The target is a Fido domain-containing protein from leotiomyceta, and the sequence may cover just one domain of it.

Target sequence: MPMPRFLTMLQIQSLHHRFAVPCAPLTQSSMLESAVNAPVNLNHYEGENDVFRLAAILAERIMKNHAFQDGNKRTALMAADMFLKMNGYYLRKFPFAEDAHTEGLAEAHVAVVTKKWTVEQLRRYYQSVALPLT

Starting binder sequence: MDEREEFYREVLKINETAEKEAEEVKKIVKDDPEDMAKEFKKIVSKYAKSKEEKEQLKQQLLLNVRGFLPKEFVKELKKLVQ

Modelled complex:
């Protein structure tokens, strides 16, 4: 299994600035750094290779850490989708060339942020809706 | 070209370059963060033109080696590539 490809803090900041809420800065850089590091640490030190679990952890931590003053749910979804795209998949309701939001993906992220869903439920949801990139 | 598709391609190119080059550096640099920083700076100069591209490539190179190195090595390496 090749090593998963990860997003950096700068790449996620760029996603947020360009496609979510350009006027809502970081709350604290450490909060985003922690979120970015969580899936990397699971893979590098704990042997986690399930890209859907890694994507779900990334999304959950961006939202739970409140990494930006605004746009955290939108950024978390885009980051998870981009991470999966770098690793051979895309979320079903997100066309590669368009910013299409689906009710199911939005509801899943709200459910995680409001603690109605665990990160494992988000992982299962991502796996159920994702399609191979090719 | 969709702005998001363009962003994806930029990210993929930087990540692929960092993955390939970090693997080569790990083969030749053992226990000296100064030597690794020197190699990373060469890679950044070779592949990145803008200040933004340079910083993104630096972060990706660091990301590709951190799981294989002691925490204090990585801390020193980060200082040296700044």
């Amino acid at each position: 299994m090749p090593m998963p490809r990860f997003l950096t803090m700068l790449q996620i900041q760029s996603l947020h600035h360009r496609f979510a809420v350009p006027c809502a800065p970081l709350t604290q850089s450490s909060m985003l750094e922690s979120a970015v590091n969580a899936p990397v640490n699971l893979n590098h030190y704990e042997g986690e290779n399930d890209v859907f679990r890694l994507a779900a952890i990334l999304a959950e931590r961006i939202m739970k850490n409140h990494a930006f003053q605004d746009g955290n749910k939108r950024t978390a979804l885009m980051a998870a989708d981009m991470f999966l795209k770098m690793n051979g998949y895309y979320l079903r309701k997100f066309p590669f060339a368009e910013d299409a939001h689906t009710e199911g993906l939005a509801e899943a992220h709200v459910a995680v942020v409001t603690k109605k869903w665990t990160v494992e439920q988000l992982r299962r949801y991502y796996q159920s809706v994702a399609l191979p990139l090719t | 070209m969709d702005e998001r598709e363009e962003f994806y391609r930029e990210v993929l190119k930087i990540n692929e370059t960092a993955e390939k080059e970090a693997e080569e550096v790990k083969k030749i640099v053992k226990d000296d963060p100064e030597d690794m920083a020197k190699e990373f700076k060469k890679i950044v100069s070779k592949y990145a033109k803008s200040k933004e591209e340079k910083e993104q490539l630096k972060q990706q190179l660091l990301l590709n080696v951190r799981g294989f190195l002691p925490k204090e090595f990585v801390k020193e390496l980060k200082k040296l590539v700044q």

All structures and effects on binding described here are computed by a structure prediction model, not measured in a laboratory.

Round 1 makes the edit Q60→Y in helix 3 of the starting binder, which serves as the template until a variant improves on it. Q60 lies against target T8 and hydrogen-bonds to target Q11 and the backbone of F6. Predicted binding with Q60→Y worsens. The variant cannot be placed reliably, so its contacts are unknown. A rigid ring probably cannot reproduce the hydrogen bonds of glutamine's flexible amide, and the template keeps Q60.

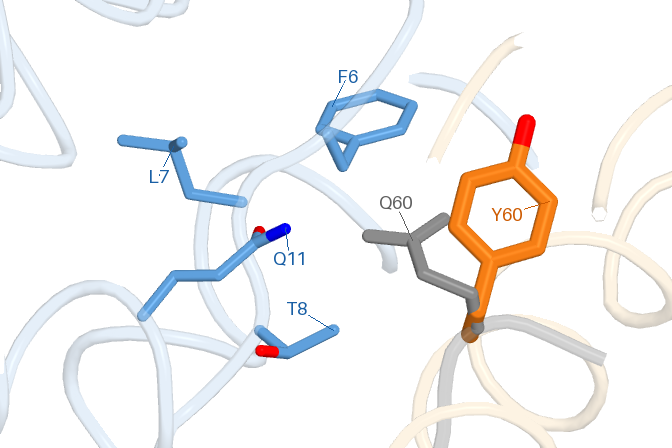
Q60→Y beside target F6, L7, T8 and Q11, with the old side chain gray, the new one orange and the target's residues blue. Here and below, any dashes link polar atoms that lie close in one sampled model; the text goes by what most predictions agree on, which may be fewer bonds.

Round 2 tries V11→Y in binder helix 1, where the valine rests against target Q11. With V11→Y in place, predicted binding falls sharply. No dependable arrangement of the complex emerges. A space that suits a compact valine is likely too tight for tyrosine, and the edit is dropped.

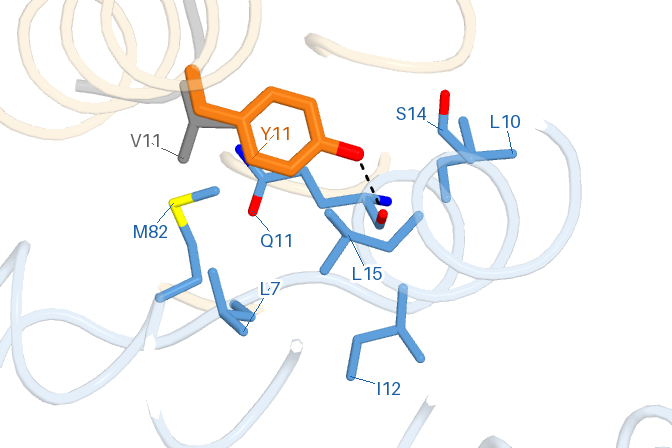
V11→Y among target L7, L10, Q11, S14, L15 and M82.

Round 3 tests F7→A in helix 1. The binder's phenylalanine sits against target S14, L15, R18, F19 and M82. If this edit goes ahead, the template is expected to remain the better binder. The variant's position on the target is uncertain. A methyl group would leave most of this largely nonpolar patch uncovered, which plausibly explains the loss. F7 stays.

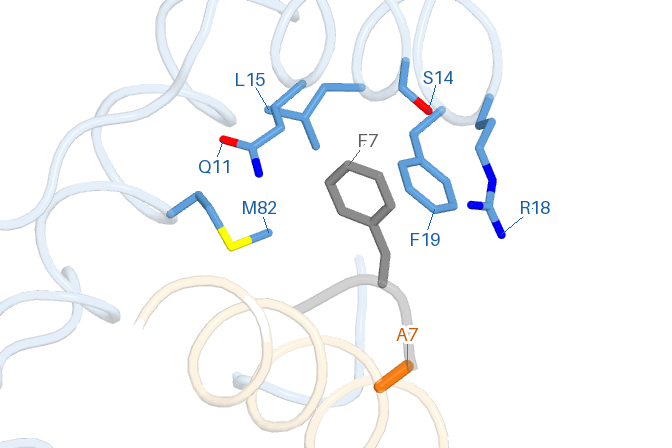
F7→A, laid onto the template's pose, with target S14, L15, R18, F19 and M82.

Round 4 introduces F68→H in the binder loop after helix 3, where F68 leans on target M3. Against the target, the variant is predicted to perform on par with the template. H68 makes no lasting contact, which suggests that the contact with M3 contributes little. A tie does not replace the template, so F68 remains.

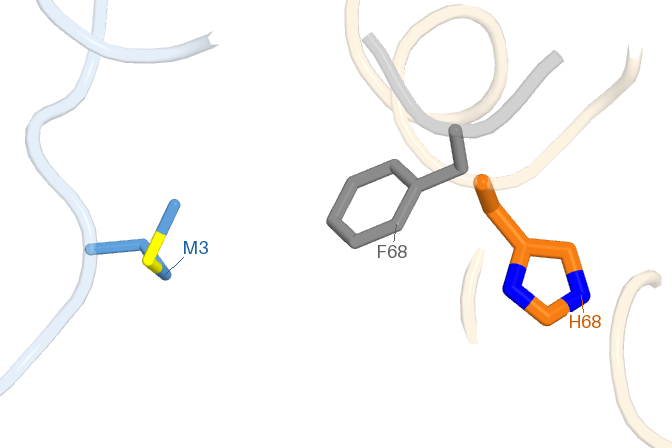
F68→H near target M3.

Round 5 makes N64→V in helix 3, at a binder asparagine that only grazes target M3. Edited this way, the binder is predicted to hold the target less strongly. Its placement becomes unreliable, and so light a contact does not explain why. Valine branches close to the backbone and might disturb the helix. The edit is set aside.

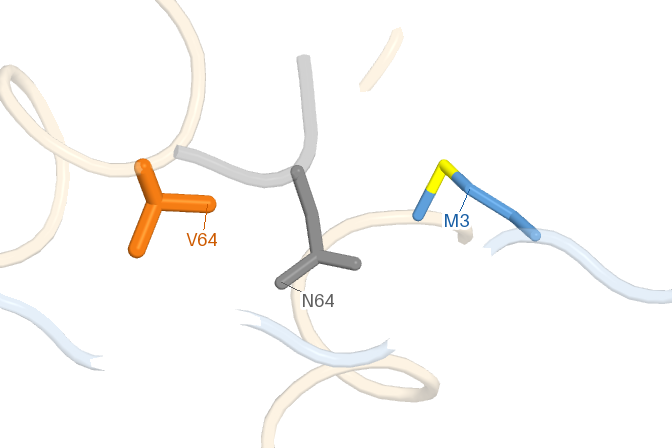
N64→V, laid onto the template's pose, near target M3.

Round 6 tries D2→E at the binder's flexible N-terminus, where the aspartate has no regular partner on the target. Modelled binding with D2→E holds. E2 also stays free, while binder Q56 loses its contact with target L10. Lengthening an unengaged acidic side chain apparently changes little, and the template is unchanged.

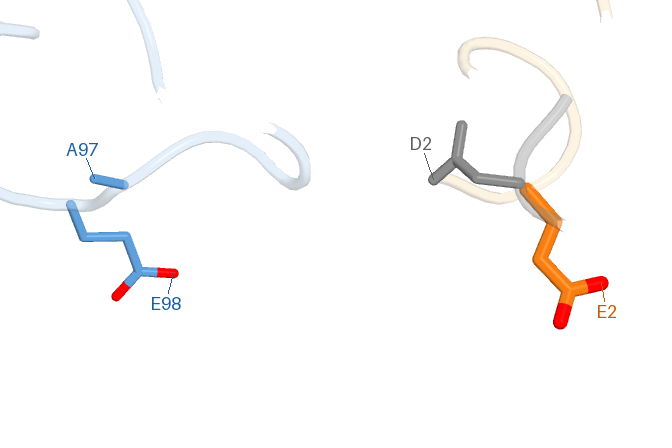
D2→E with target A97 and E98.

Round 7 takes the same unengaged aspartate and makes D2→G. With glycine in place, predicted binding stays level. G2 forms no persistent contact, though binder E19 now also rests against target R5. Neither the charge nor the side chain at position 2 seems necessary in this template, which keeps D2.

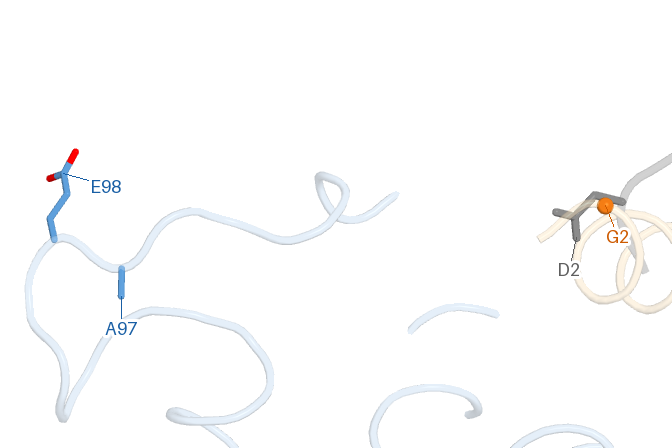
D2→G with target A97 and E98.

Round 8 tests Y8→K in helix 1. The binder's tyrosine lies on target M82 and K85 and hydrogen-bonds to the backbone of K85. If the edit goes ahead, the template is predicted to be much the better binder. The model finds no trustworthy way to seat the variant. Lysine gives up the ring and hydroxyl and would bring a positive charge near target K85, all plausible costs. Y8 is retained.

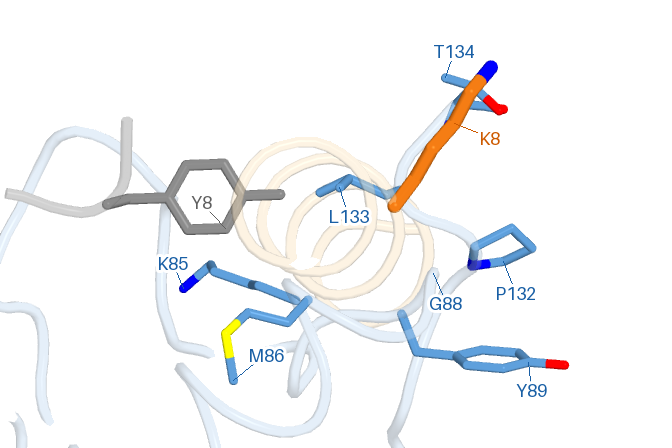
Y8→K, laid onto the template's pose, with target K85, M86, Y89 and L133.

Round 9 makes R4→N near the start of helix 1, where the binder's arginine lies against target F19. The variant performs far worse than the template in the prediction. Its contacts cannot be read with confidence. Arginine can lay a long, partly nonpolar side chain against an aromatic ring, whereas asparagine is probably too short and polar to cover that surface. The edit is discarded.

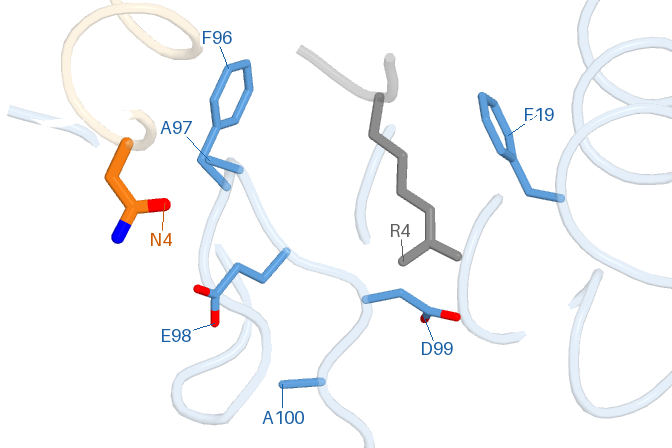
R4→N, laid onto the template's pose, with target F19, F96, A97 and E98.

Round 10 tries F7→L, again at the binder ring that meets target S14, L15, R18, F19 and M82. With this edit, the binder is expected to bind less strongly. No well-defined complex results. Leucine is hydrophobic but smaller and not flat, so together with alanine it suggests that the patch needs shape as well as nonpolar character. The template keeps F7.

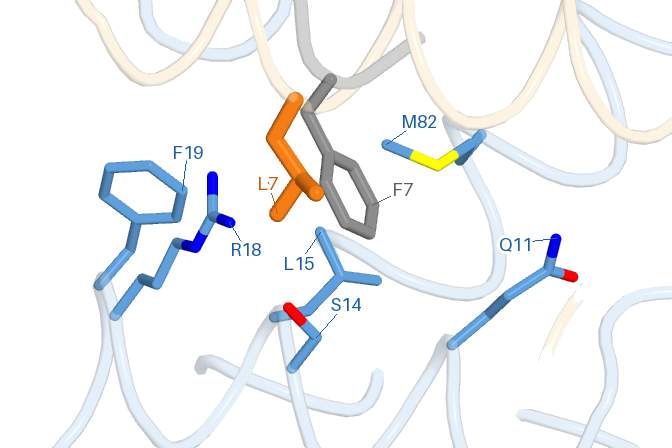
F7→L among target Q11, S14, L15, R18, F19 and M82.

Round 11 introduces E16→S in helix 1. The binder's glutamate rests against target R5 and forms a salt bridge with it. Predicted binding with E16→S holds. S16 loses touch with the target, while binder F7 adds a contact with target Q11. The bridge may be dispensable because binder E19 also pairs with R5. The edit is not carried forward.

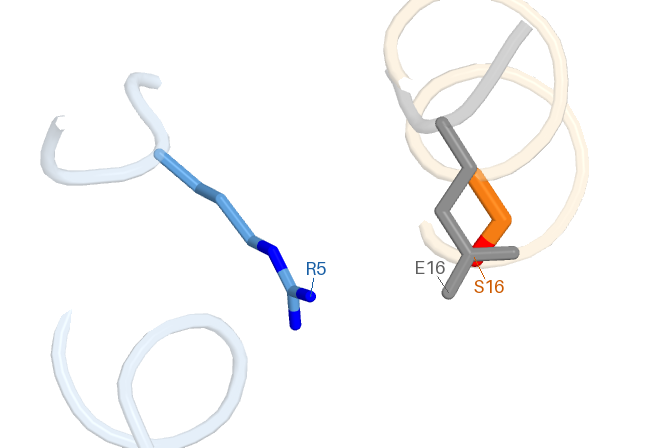
E16→S beside target R5.

Round 12 reverses a charge with E52→K in helix 3, where the binder's glutamate just brushes target S14. With E52→K in place, computed binding stays level. K52 sits near the similarly charged target R18. Binder F7, L63 and K71 gain contacts with target Q11, T8 and Y45, respectively. Meanwhile, binder N15 and Q60 lose their hydrogen bonds to target Q11, and binder E16 loses its bridge to R5. Gains and losses may cancel, and the template stands.

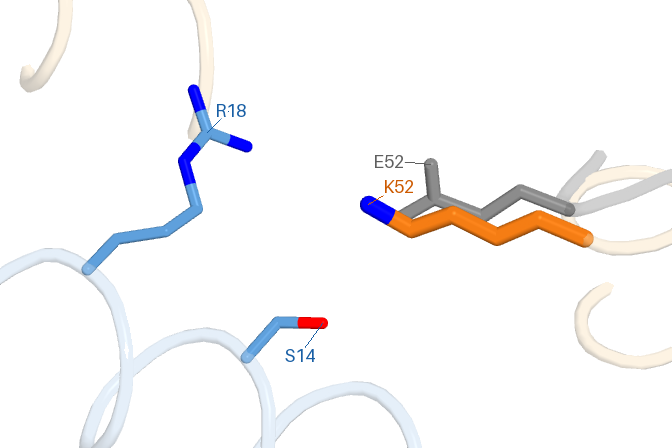
E52→K near target S14 and R18.

Round 13 tests L12→V in helix 1, at a binder leucine in marginal contact with target R5. If this edit goes ahead, the variant is predicted to match the template. V12 skims target M86 instead. Binder L63 gains a contact with target T8, and binder N15 loses its hydrogen bonds to target Q11 and the F6 backbone. Position 12 appears peripheral, and L12 is kept.

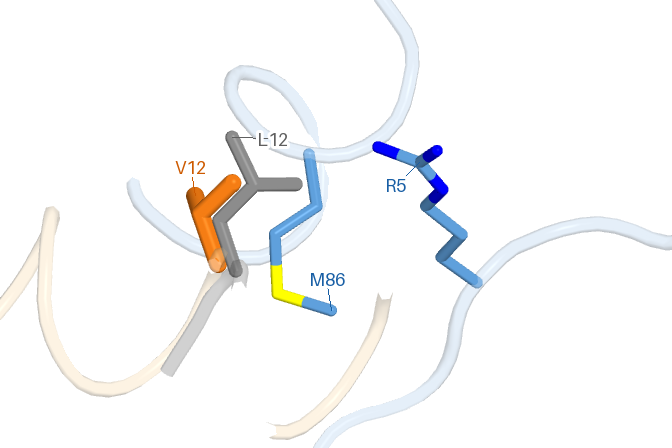
L12→V with target R5 and M86.

Round 14 makes N15→E in helix 1. The binder's asparagine hydrogen-bonds to target Q11 and the backbone of F6. Against the target, the variant is predicted to perform far worse than the template. It has no credible placement. Since round 13 loses both hydrogen bonds at no evident cost, the likelier problem is fitting a longer, negatively charged side chain beside the target's backbone. N15 stays.

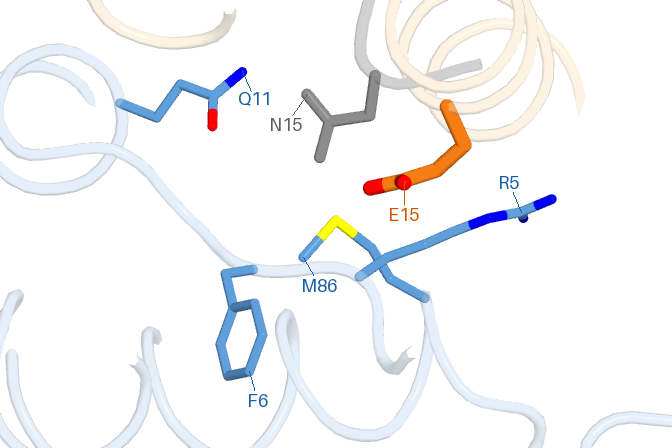
N15→E, laid onto the template's pose, with target R5, F6, Q11 and M86.

Round 15 tries F7→Y, adding a hydroxyl to the binder ring that contacts target S14, L15, R18, F19 and M82. Edited in this way, the binder is predicted to bind less strongly. The complex is again poorly defined. The hydroxyl may crowd the site or be buried without a partner. Alanine, leucine and tyrosine all fall short, suggesting a close fit to phenylalanine, which is retained.

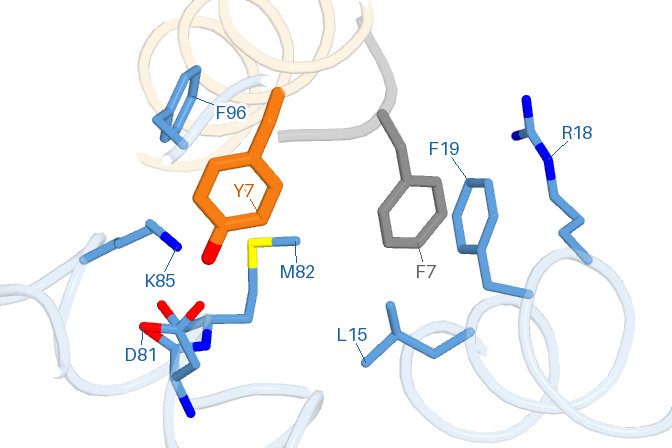
F7→Y, laid onto the template's pose, with target L15, R18, F19, M82 and K85.

Round 16 tests Y8→W at the binder tyrosine that covers target M82 and K85 and hydrogen-bonds to the K85 backbone. Modelled binding with Y8→W worsens greatly. The variant cannot be positioned with any certainty. Tryptophan is aromatic but bulkier and, like lysine, lacks the hydroxyl, so the site probably depends on tyrosine's particular shape and hydrogen bond. The template keeps Y8.

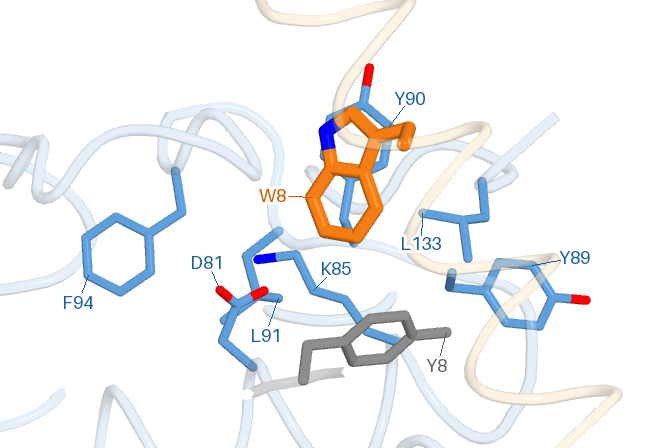
Y8→W, laid onto the template's pose, with target D81, K85, Y89, F94 and L133.

Round 17 makes R4→Y at the helix 1 arginine that rests on target F19. With R4→Y in place, predicted binding rises. Binder Y4 lies against target L15, F19, M78 and M82, and hydrogen-bonds to D81 and the backbone of M78. Binder V11 also gains a contact with target M86. The ring appears to fill a hydrophobic recess while its hydroxyl finds polar partners, a combination that arginine does not achieve and asparagine is likely too short for. This variant becomes the template.

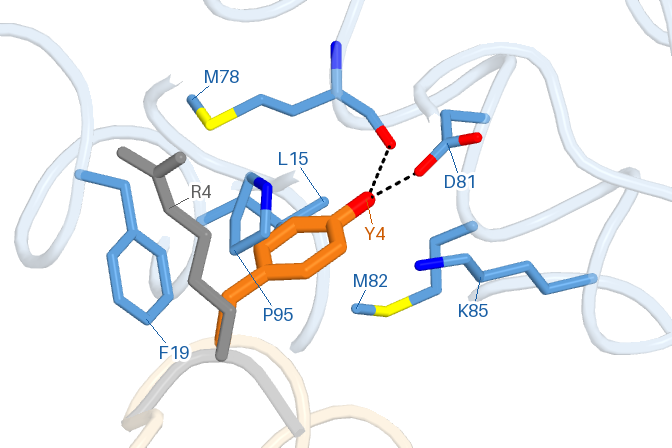
R4→Y among target L15, F19, M78, D81 and M82.

Round 18 introduces D2→S at the N-terminus of the new template, in which binder D2 rests against target P95. If this edit goes ahead, the template is predicted to be outperformed. S2 has no stable contact with the target. Elsewhere, binder L63 gains a contact with target V36 and binder R66 with target H44 and Y45, while binder E52 loses a hydrogen bond to target S14. The contacts at position 2 do not explain the improvement. Serine may help the start of helix 1 settle, but glutamate and glycine were tested only before R4→Y, so they offer no direct comparison. The edit is kept.

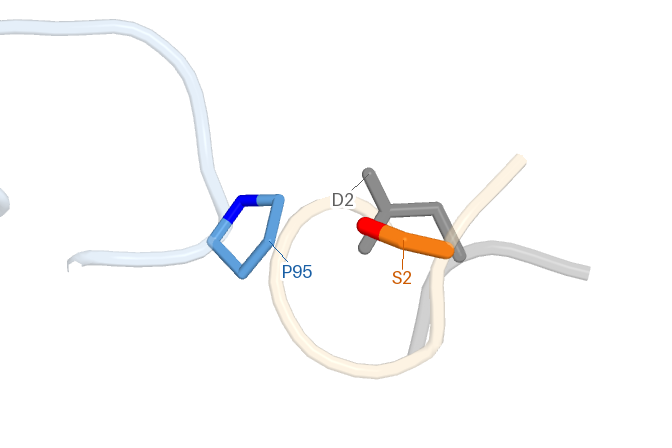
D2→S near target P95.

The best design overall carries R4→Y and D2→S. It is predicted to bind far better than the starting binder, and its interface is modelled with confidence.

Final binder sequence: MSEYEEFYREVLKINETAEKEAEEVKKIVKDDPEDMAKEFKKIVSKYAKSKEEKEQLKQQLLLNVRGFLPKEFVKELKKLVQ

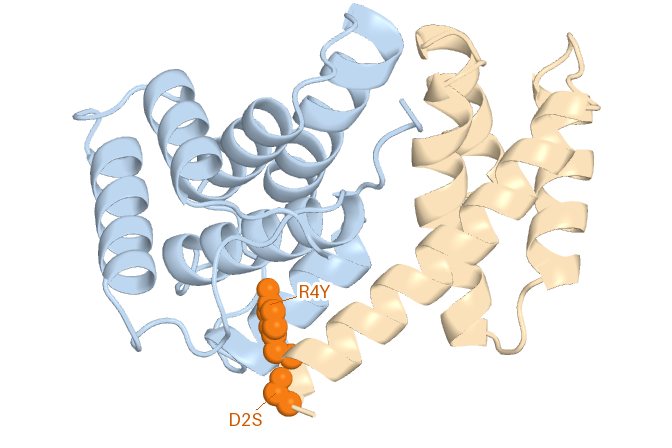
The whole final complex, with the target pale blue, the binder pale orange and the side chains that differ from the start as orange spheres.

The predictions favor a binder whose first helix presents three aromatic side chains to the target surface around L15, F19, M78 and M82. Binder position 4 does best with tyrosine, which covers these residues and hydrogen-bonds to target D81 and the M78 backbone. Position 7 prefers phenylalanine, and position 8 prefers a tyrosine that reaches the backbone of target K85. Beside them, a compact valine at binder position 11 fits against target Q11, M82 and M86, and neutral asparagine is preferred to glutamate at 15. Binder E10 and E19 pair with target R18 and R5, though neither is tested by an edit.

Helix 3 supplies the other main surface. There the predictions favor glutamine over tyrosine at binder position 60, next to the target's F6 backbone, and asparagine over valine at 64. Binder L63, against target V36 and V40, and binder R66, hydrogen-bonded to target N37 and N41, also contribute contacts but remain untested. Binder positions 12, 16, 52 and 68 tolerate the substitutions tried, and serine is favored over aspartate at 2 in the presence of Y4, for reasons that remain unclear.

The predictions argue against a short polar side chain at binder position 4, shrinking the ring or adding a hydroxyl at 7, lysine or tryptophan at 8, bulky rings at 11 or 60, and an acidic side chain at 15.